A helical minibinder against a DUF177 protein

A tyrosine stands out from a loop of the DUF177 domain-containing protein of a candidate division KSB1 bacterium, offering a partner both an aromatic face and a hydroxyl group. Nearby lie a helix with exposed leucines and several loops rich in acidic residues.

Target sequence: MLTFQAILEDVAVVKLNFAAIKEGHSCLELDVASVDIDLAEFIEFAYPVHIVHHLDKVSNEIYVKTTLSTSVNLECDVCLDSYKLDLRETIDTILTKDSELVDRGEEEVYLISDSTTEIDITDSIRQSLLLAIPYKKICRENCKGLCPICGVNFNHEQCTCANEKTDSRWEALKNITFENK

Starting binder, 72 residues: NRKRLRELDKLLYIFRHEFNRFILYASKNNGFPDLFDDKDEAEEFAEEFFEEFKKEFKKEFRELRRAMRRSQ

A model of the two together, with the target as the first chain:
């Protein structure tokens, strides 16, 4: 007999458990797969996400700084090479018993009570990582790009498309080599 | 609300890809001279636009997360 329902609940949730947190500073650390935070449908997210929570518990409030570290597989916008980019993001979260704070401001604020032992921050994590992918995806500084005629990738090869004409203007293009970086 | 939140995830993904394709095309073809004077101007526009776009998406994600918490 399979327990797929219990597995799905565990997979879909990243919970911040603070029941045993003492006053002052604490640190919680874990790794999750992209499926655990609903990122598996975005093919770029093929690597585990390393999560570090730095908590500061002061009276009725807990201040949480969550650091996310992972890698993404991207396609260069210029030359179409596949490459890997490391991402590091930070989320700030406030847990408070003061209901006046919850629906105001730009910070992520959760209302808690004496009986609250954990909160689910999966959506905050997922969305922070989705926002972290750069709009400008370039595999390397000074990427040489593609031949506009035949599509060859100048980072790996050269072509003769410029030489098919007998002319001088293409002389500058033959200096698009390793030395011109 | 969770369905809407997942739809916003997908919209961010799609829009970022299409927006970047547009800017890359403009930059590579010396821009559209009537729209941008050169590649640097096109890239500056894209950077500023994307930063504002990210701010708006971050705001919408936060509001949806708040709405989901209130419905529980």
């Amino acid at each position: 007999m399979l327990t797929f329902q219990a597995i799905l609940e565990d997979v879909a949730v990243v919970k911040l458990n603070f029941a045993a947190i003492k006053e002052g500073h604490s640190c919680l650390e874990l790794d999750v797969a992209s499926v655990d935070i609903d990122l598996a449908e975005f093919i770029e997210f093929a690597y585990p996400v390393h999560i570090v929570h730095h908590l500061d518990k002061v009276s009725n409030e807990i201040y949480v700084k969550t650091t996310l570290s992972t890698s993404v597989n991207l396609e260069c916008d210029v030359c179409l090479d596949s490459y890997k980019l490391d991402l590091r993001e930070t989320i700030d979260t406030i847990l408070t018993k003061d209901s006046e704070l919850v629906d105001r401001g730009e910070e992520e604020v959760y209302l808690i009570s004496d009986s609250t032992t954990e909160i689910d921050i999966t959506d905050s994590i997922r969305q922070s990582l989705l926002l972290a992918i750069p709009y400008k995806k370039i595999c390397r500084e000074n990427c040489k790009g593609l031949c506009p005629i035949c599509g060859v990738n100048f980072n790996h090869e050269q072509c003769t498309c410029a030489n098919e004409k007998t002319d001088s203007r293409w002389e500058a293009l033959k200096n698009i080599t390793f030395e011109n970086k | 609300n969770r369905k809407r939140l997942r739809e916003l995830d997908k919209l961010l993904y799609i829009f970022r890809h299409e927006f970047n394709r547009f800017i890359l095309y403009a930059s590579k073809n010396n821009g559209f001279p009537d729209l941008f004077d050169d590649k640097d101007e096109a890239e500056e526009f894209a950077e500023e636009f994307f930063e504002e776009f990210k701010k708006e998406f971050k705001k919408e994600f936060r509001e949806l997360r708040r709405a989901m918490r209130r419905s529980q």

The tyrosine is target Y135. Binder helix 1 runs past target D123, R126 and L130 to reach it, and helix 3 returns over target L131 and Q127 toward the acidic stretch from D103 to E108. All structures here are models, and every outcome is predicted from them rather than measured. Each design edits the reference, meaning the best binder so far, and its edits are carried forward only if it becomes the new reference.

R6->N with L12->R, both in helix 1, gives a far poorer predicted binder than the start. In the reference, R6 forms salt bridges with target D38 and E41, and L12 rests on target L130 and L131. The variant cannot be placed reliably on the target. Losing the ion pairs or forcing a charge against the leucines could each be responsible.

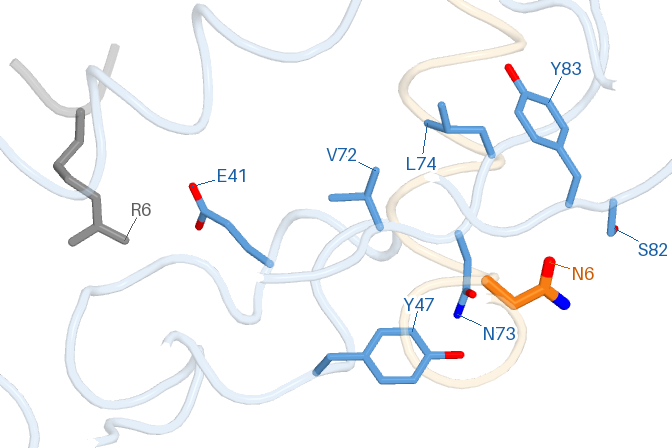
R6->N overlaid on the reference pose, with the old side chain gray, the new one orange and target residues, including E41, Y47 and L74, blue. Dashes in these pictures mark polar contacts in a single prediction; the discussion ignores those that don't recur across predictions.

With R6->K, R16->K and R69->W, predicted binding is about the same, and the reference stands. K6 keeps the salt bridge to target D38 but not E41. K16 hydrogen-bonds to the target backbone at L130 and I133, without the arginine's packing against I133 and Y135. In helix 3, W69 gives up a salt bridge to target E108 but lies against Y110, T116 and I119. Gains and losses may cancel.

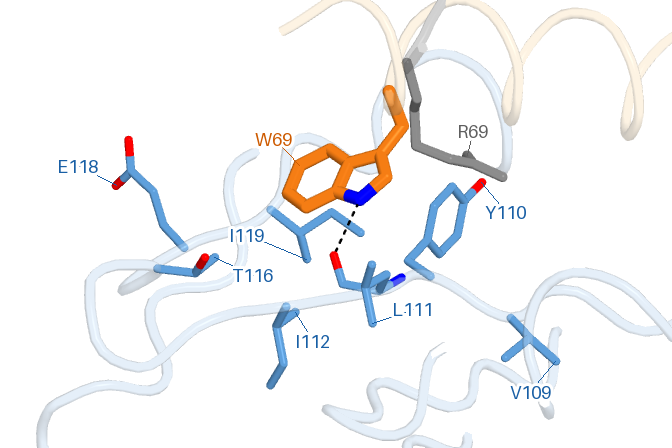
R69->W beside target Y110, L111, T116 and I119.

R62->L, in helix 3, is predicted to bind better and becomes the reference. The arginine touches target E106 and hydrogen-bonds to its backbone, whereas the leucine lies along E106, E107 and E108. Glutamates have nonpolar methylene groups beneath their charged tips, which may explain how a leucine suits this acidic loop.

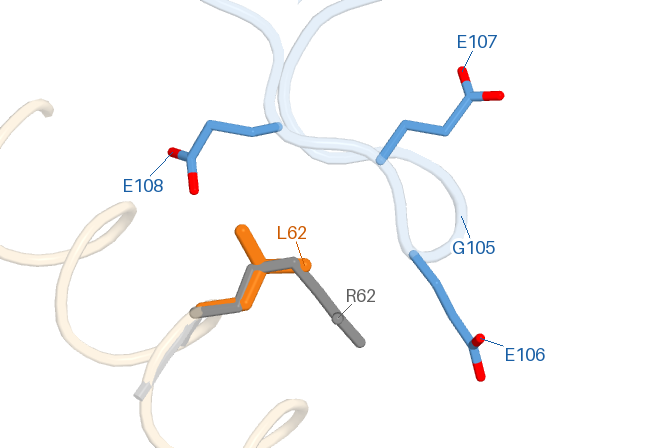
R62->L beside target G105, E106, E107 and E108.

The design with E18->R is predicted to bind far worse. Neither side chain at this helix 1 position keeps steady contact with the target. Elsewhere, binder R21 gains salt bridges to target E75 and D77, while hydrogen bonds from binder D9 to target Q127 and from the binder's E47 backbone to Y135 disappear. The charge reversal may shift the helix, but no direct contact explains the loss.

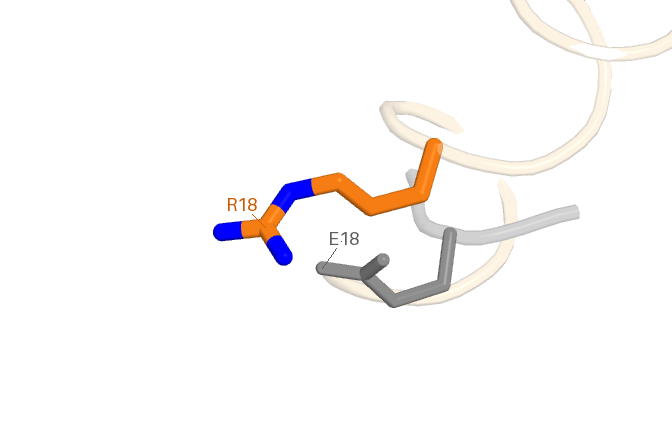
E18->R, with no target residue near enough to be drawn.

R2->K, at the start of helix 1, makes a poorer predicted binder. Both residues pair with target D123 and sit near the like charge of target R126, and the lysine even adds a salt bridge to D38. The contacts do not account for the preference for arginine.

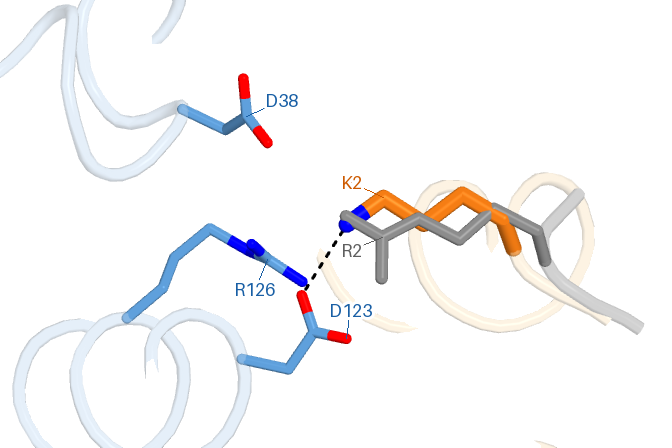
R2->K among target D38, D123 and R126.

After Y13->L in helix 1, the design is predicted to bind far worse. The tyrosine lies against target F42 and hydrogen-bonds to E44. Leucine keeps only the F42 contact, and a distant salt bridge between binder R66 and target D103 also goes. This patch appears to favor a ring with a polar tip over a purely aliphatic group.

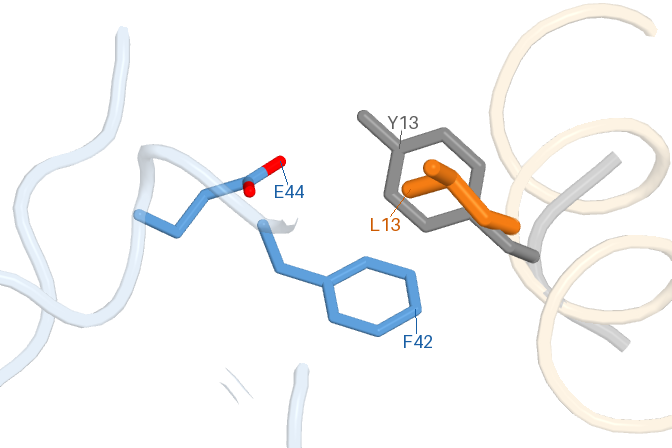
Y13->L beside target F42 and E44.

R65->S, in helix 3, is a far poorer predicted binder. The arginine pairs with target E108, lies across D123 and S124, and hydrogen-bonds to Q127, linking the acidic loop to the target helix. The variant has no dependable modeled position, plausibly because serine is too short to span these partners and lacks the charge.

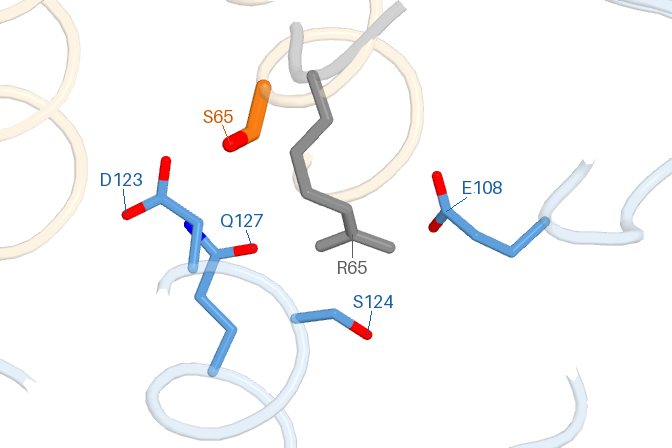
R65->S overlaid on the reference pose, with target E108, D123, S124 and Q127.

One turn along, R69->E is predicted to bind far worse. The arginine's salt bridge to target E108 and its hydrogen bond and packing with Y110 vanish, and the glutamate finds no lasting partner. Other contacts rearrange, with binder K58 leaving target L131. Since tryptophan is tolerated here in a combined design, positive charge seems dispensable. Repulsion from E108 and loss of contact with Y110 are likelier causes.

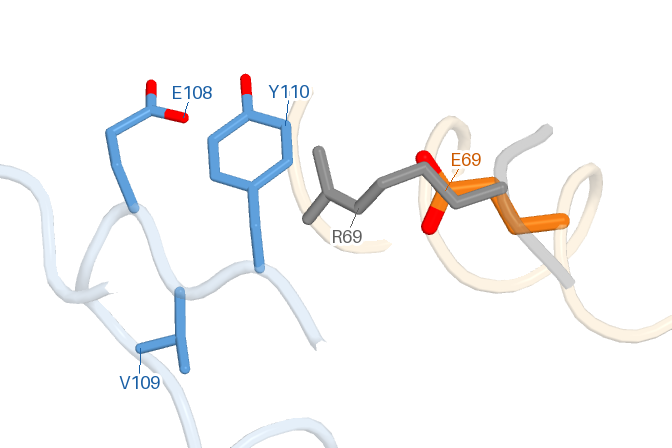
R69->E beside target E108, V109 and Y110.

Combining D9->S in helix 1 with R65->F yields a far poorer predicted binder, whose placement is uncertain. In the reference, D9 pairs with target R126, hydrogen-bonds to Q127 and touches L130. Serine cannot form that ion pair, and phenylalanine cannot replace the polar bonds of binder R65. Either edit could be enough to cause the loss.

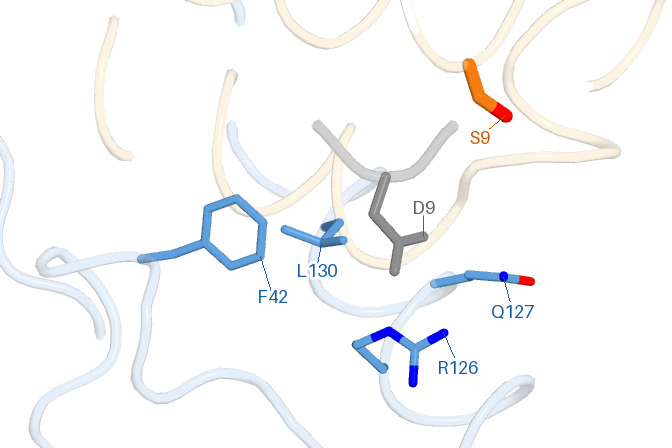
D9->S overlaid on the reference pose, with target F42, R126, Q127 and L130.

The design carrying K10->M, N20->S and F61->L is predicted to bind worse. In helix 1, M10 settles against target F42, which the lysine only grazes, and S20 preserves the asparagine's hydrogen bonds to target D77 and the Y135 backbone. In helix 3, L61 still meets target Q127 but loses the ring's contact with L131. That gap may matter, as may a lost salt bridge between binder R6 and target E41, but no edit is tested alone.

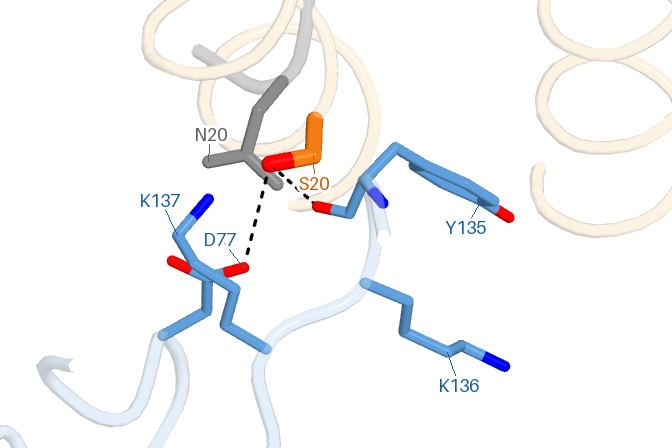
N20->S beside target D77, Y135, K136 and K137.

I23->V, in helix 1, gives a better predicted binder and is carried forward. The isoleucine has no stable target contact, while the valine brushes Y135, and binder A46 loses its contact with that ring. The smaller residue may let the tyrosine settle differently between the binder helices, though so light a contact is weak evidence.

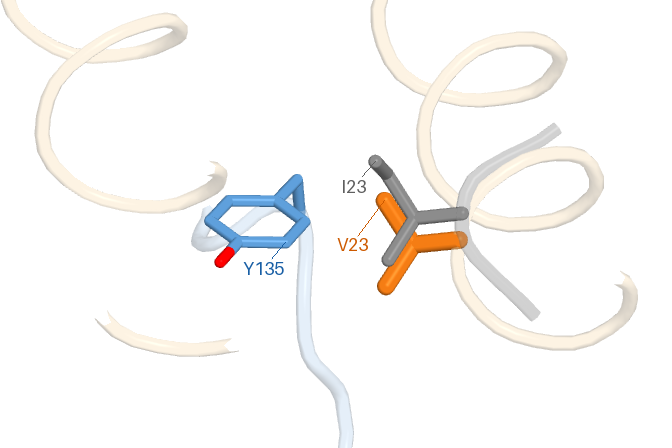
I23->V beside target Y135.

With K54->E and K58->F in helix 3, the design is predicted to bind far worse. Both lysines lie against target L131 in the reference, and K54 also hydrogen-bonds to its backbone. No convincing complex emerges for the variant. Glutamate cannot donate that bond, and a rigid ring may fit less easily than a flexible lysine, but the two effects cannot be separated.

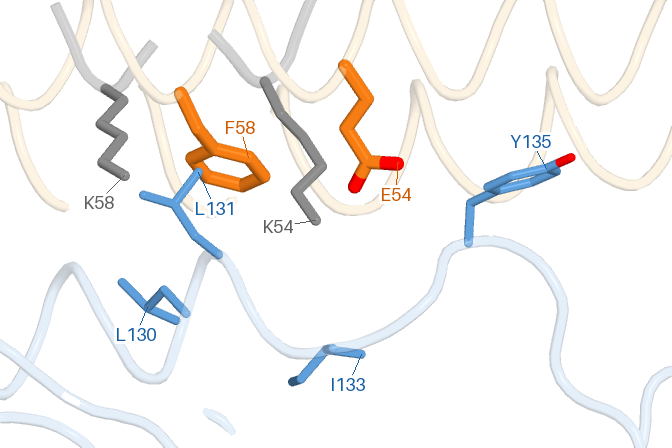
K54->E and K58->F overlaid on the reference pose, with target L130, L131, I133 and Y135.

F19->H, in helix 1, makes a far poorer predicted binder. The phenylalanine sits against target Y135, whereas the histidine variant finds no well-defined position on the target. A smaller, more polar ring probably makes a worse neighbor for the tyrosine, and it might also loosen the binder's own core.

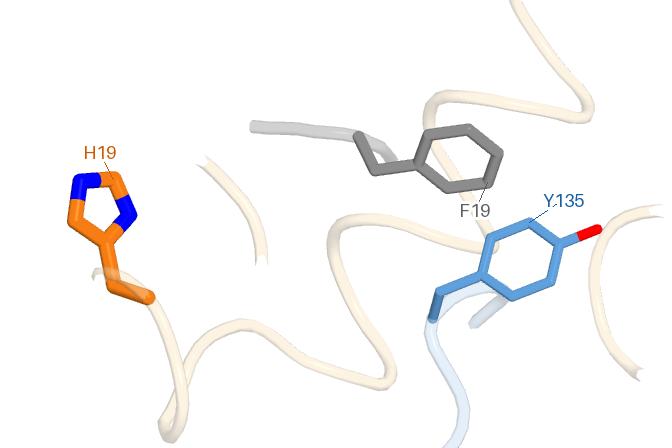
F19->H overlaid on the reference pose, with target Y135.

D9->E together with N29->T is predicted to bind better, and both edits enter the reference. E9 retains the salt bridge to target R126, the hydrogen bond to Q127 and the contact with L130, and its longer chain now also lies against R126 and Q127. Position 29, further along helix 1, has no steady target contact in either form. The added packing is the visible explanation, although neither edit is isolated.

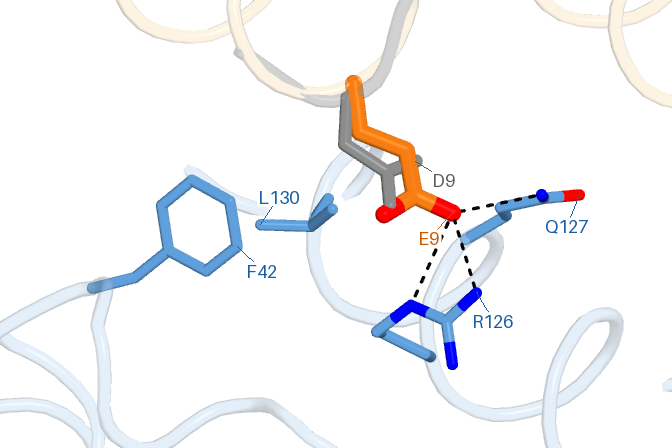
D9->E among target F42, R126, Q127 and L130.

P33->K, E47->D and E56->I produce a better predicted binder, which becomes the reference. In helix 3, E47 only skims target Y135 and K136, whereas D47 hydrogen-bonds to Y135 through both backbone and side chain and forms a salt bridge with K136. The shorter acid may hold its charge in a better place. Position 33 in helix 2 and position 56 in helix 3 make no persistent target contact before or after, but could contribute through the binder's fold.

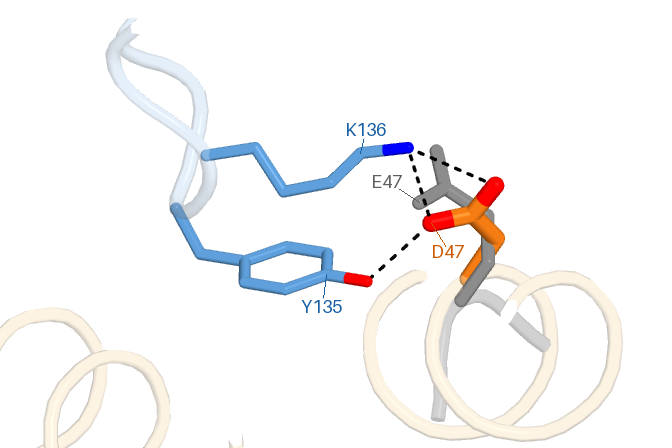
E47->D beside target Y135 and K136.

This design is the best overall. It carries D9->E, I23->V, N29->T, P33->K, E47->D, E56->I and R62->L, has a confidently modeled interface, and is predicted to bind far better than the start.

Final binder: NRKRLRELEKLLYIFRHEFNRFVLYASKTNGFKDLFDDKDEAEEFADEFFEEFKKIFKKEFLELRRAMRRSQ

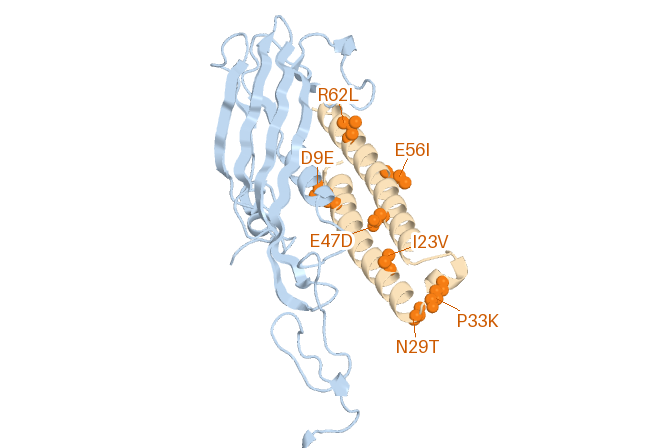
The final complex, with the target pale blue, the binder pale orange and side chains that differ from the start as orange spheres.

The predictions favor a binder that surrounds target Y135 with nonpolar side chains, here F19, V23 and F50, and adds polar partners at the rim through N20 and D47. Target L130 and L131 are covered by binder L12 and F61 and by lysines at 54 and 58. An acid at binder position 9, glutamate in the best design, meets target R126 and Q127, and a tyrosine at 13 serves both F42 and E44. Toward the acidic loop, the favored binder has leucine at 62, arginine at 65 and a large residue at 69 that can lie against target Y110. At position 2, arginine is preferred to lysine.

The clearest things to avoid in the binder, by these predictions, are a polar ring at 19, an aliphatic replacement at 13, a short side chain at 65, an acid at 69 and a charge reversal at 18, even though that position lacks steady contact with the target. A charge at 12 and an acid at 54 are also suspect, though the evidence there comes only from combined edits.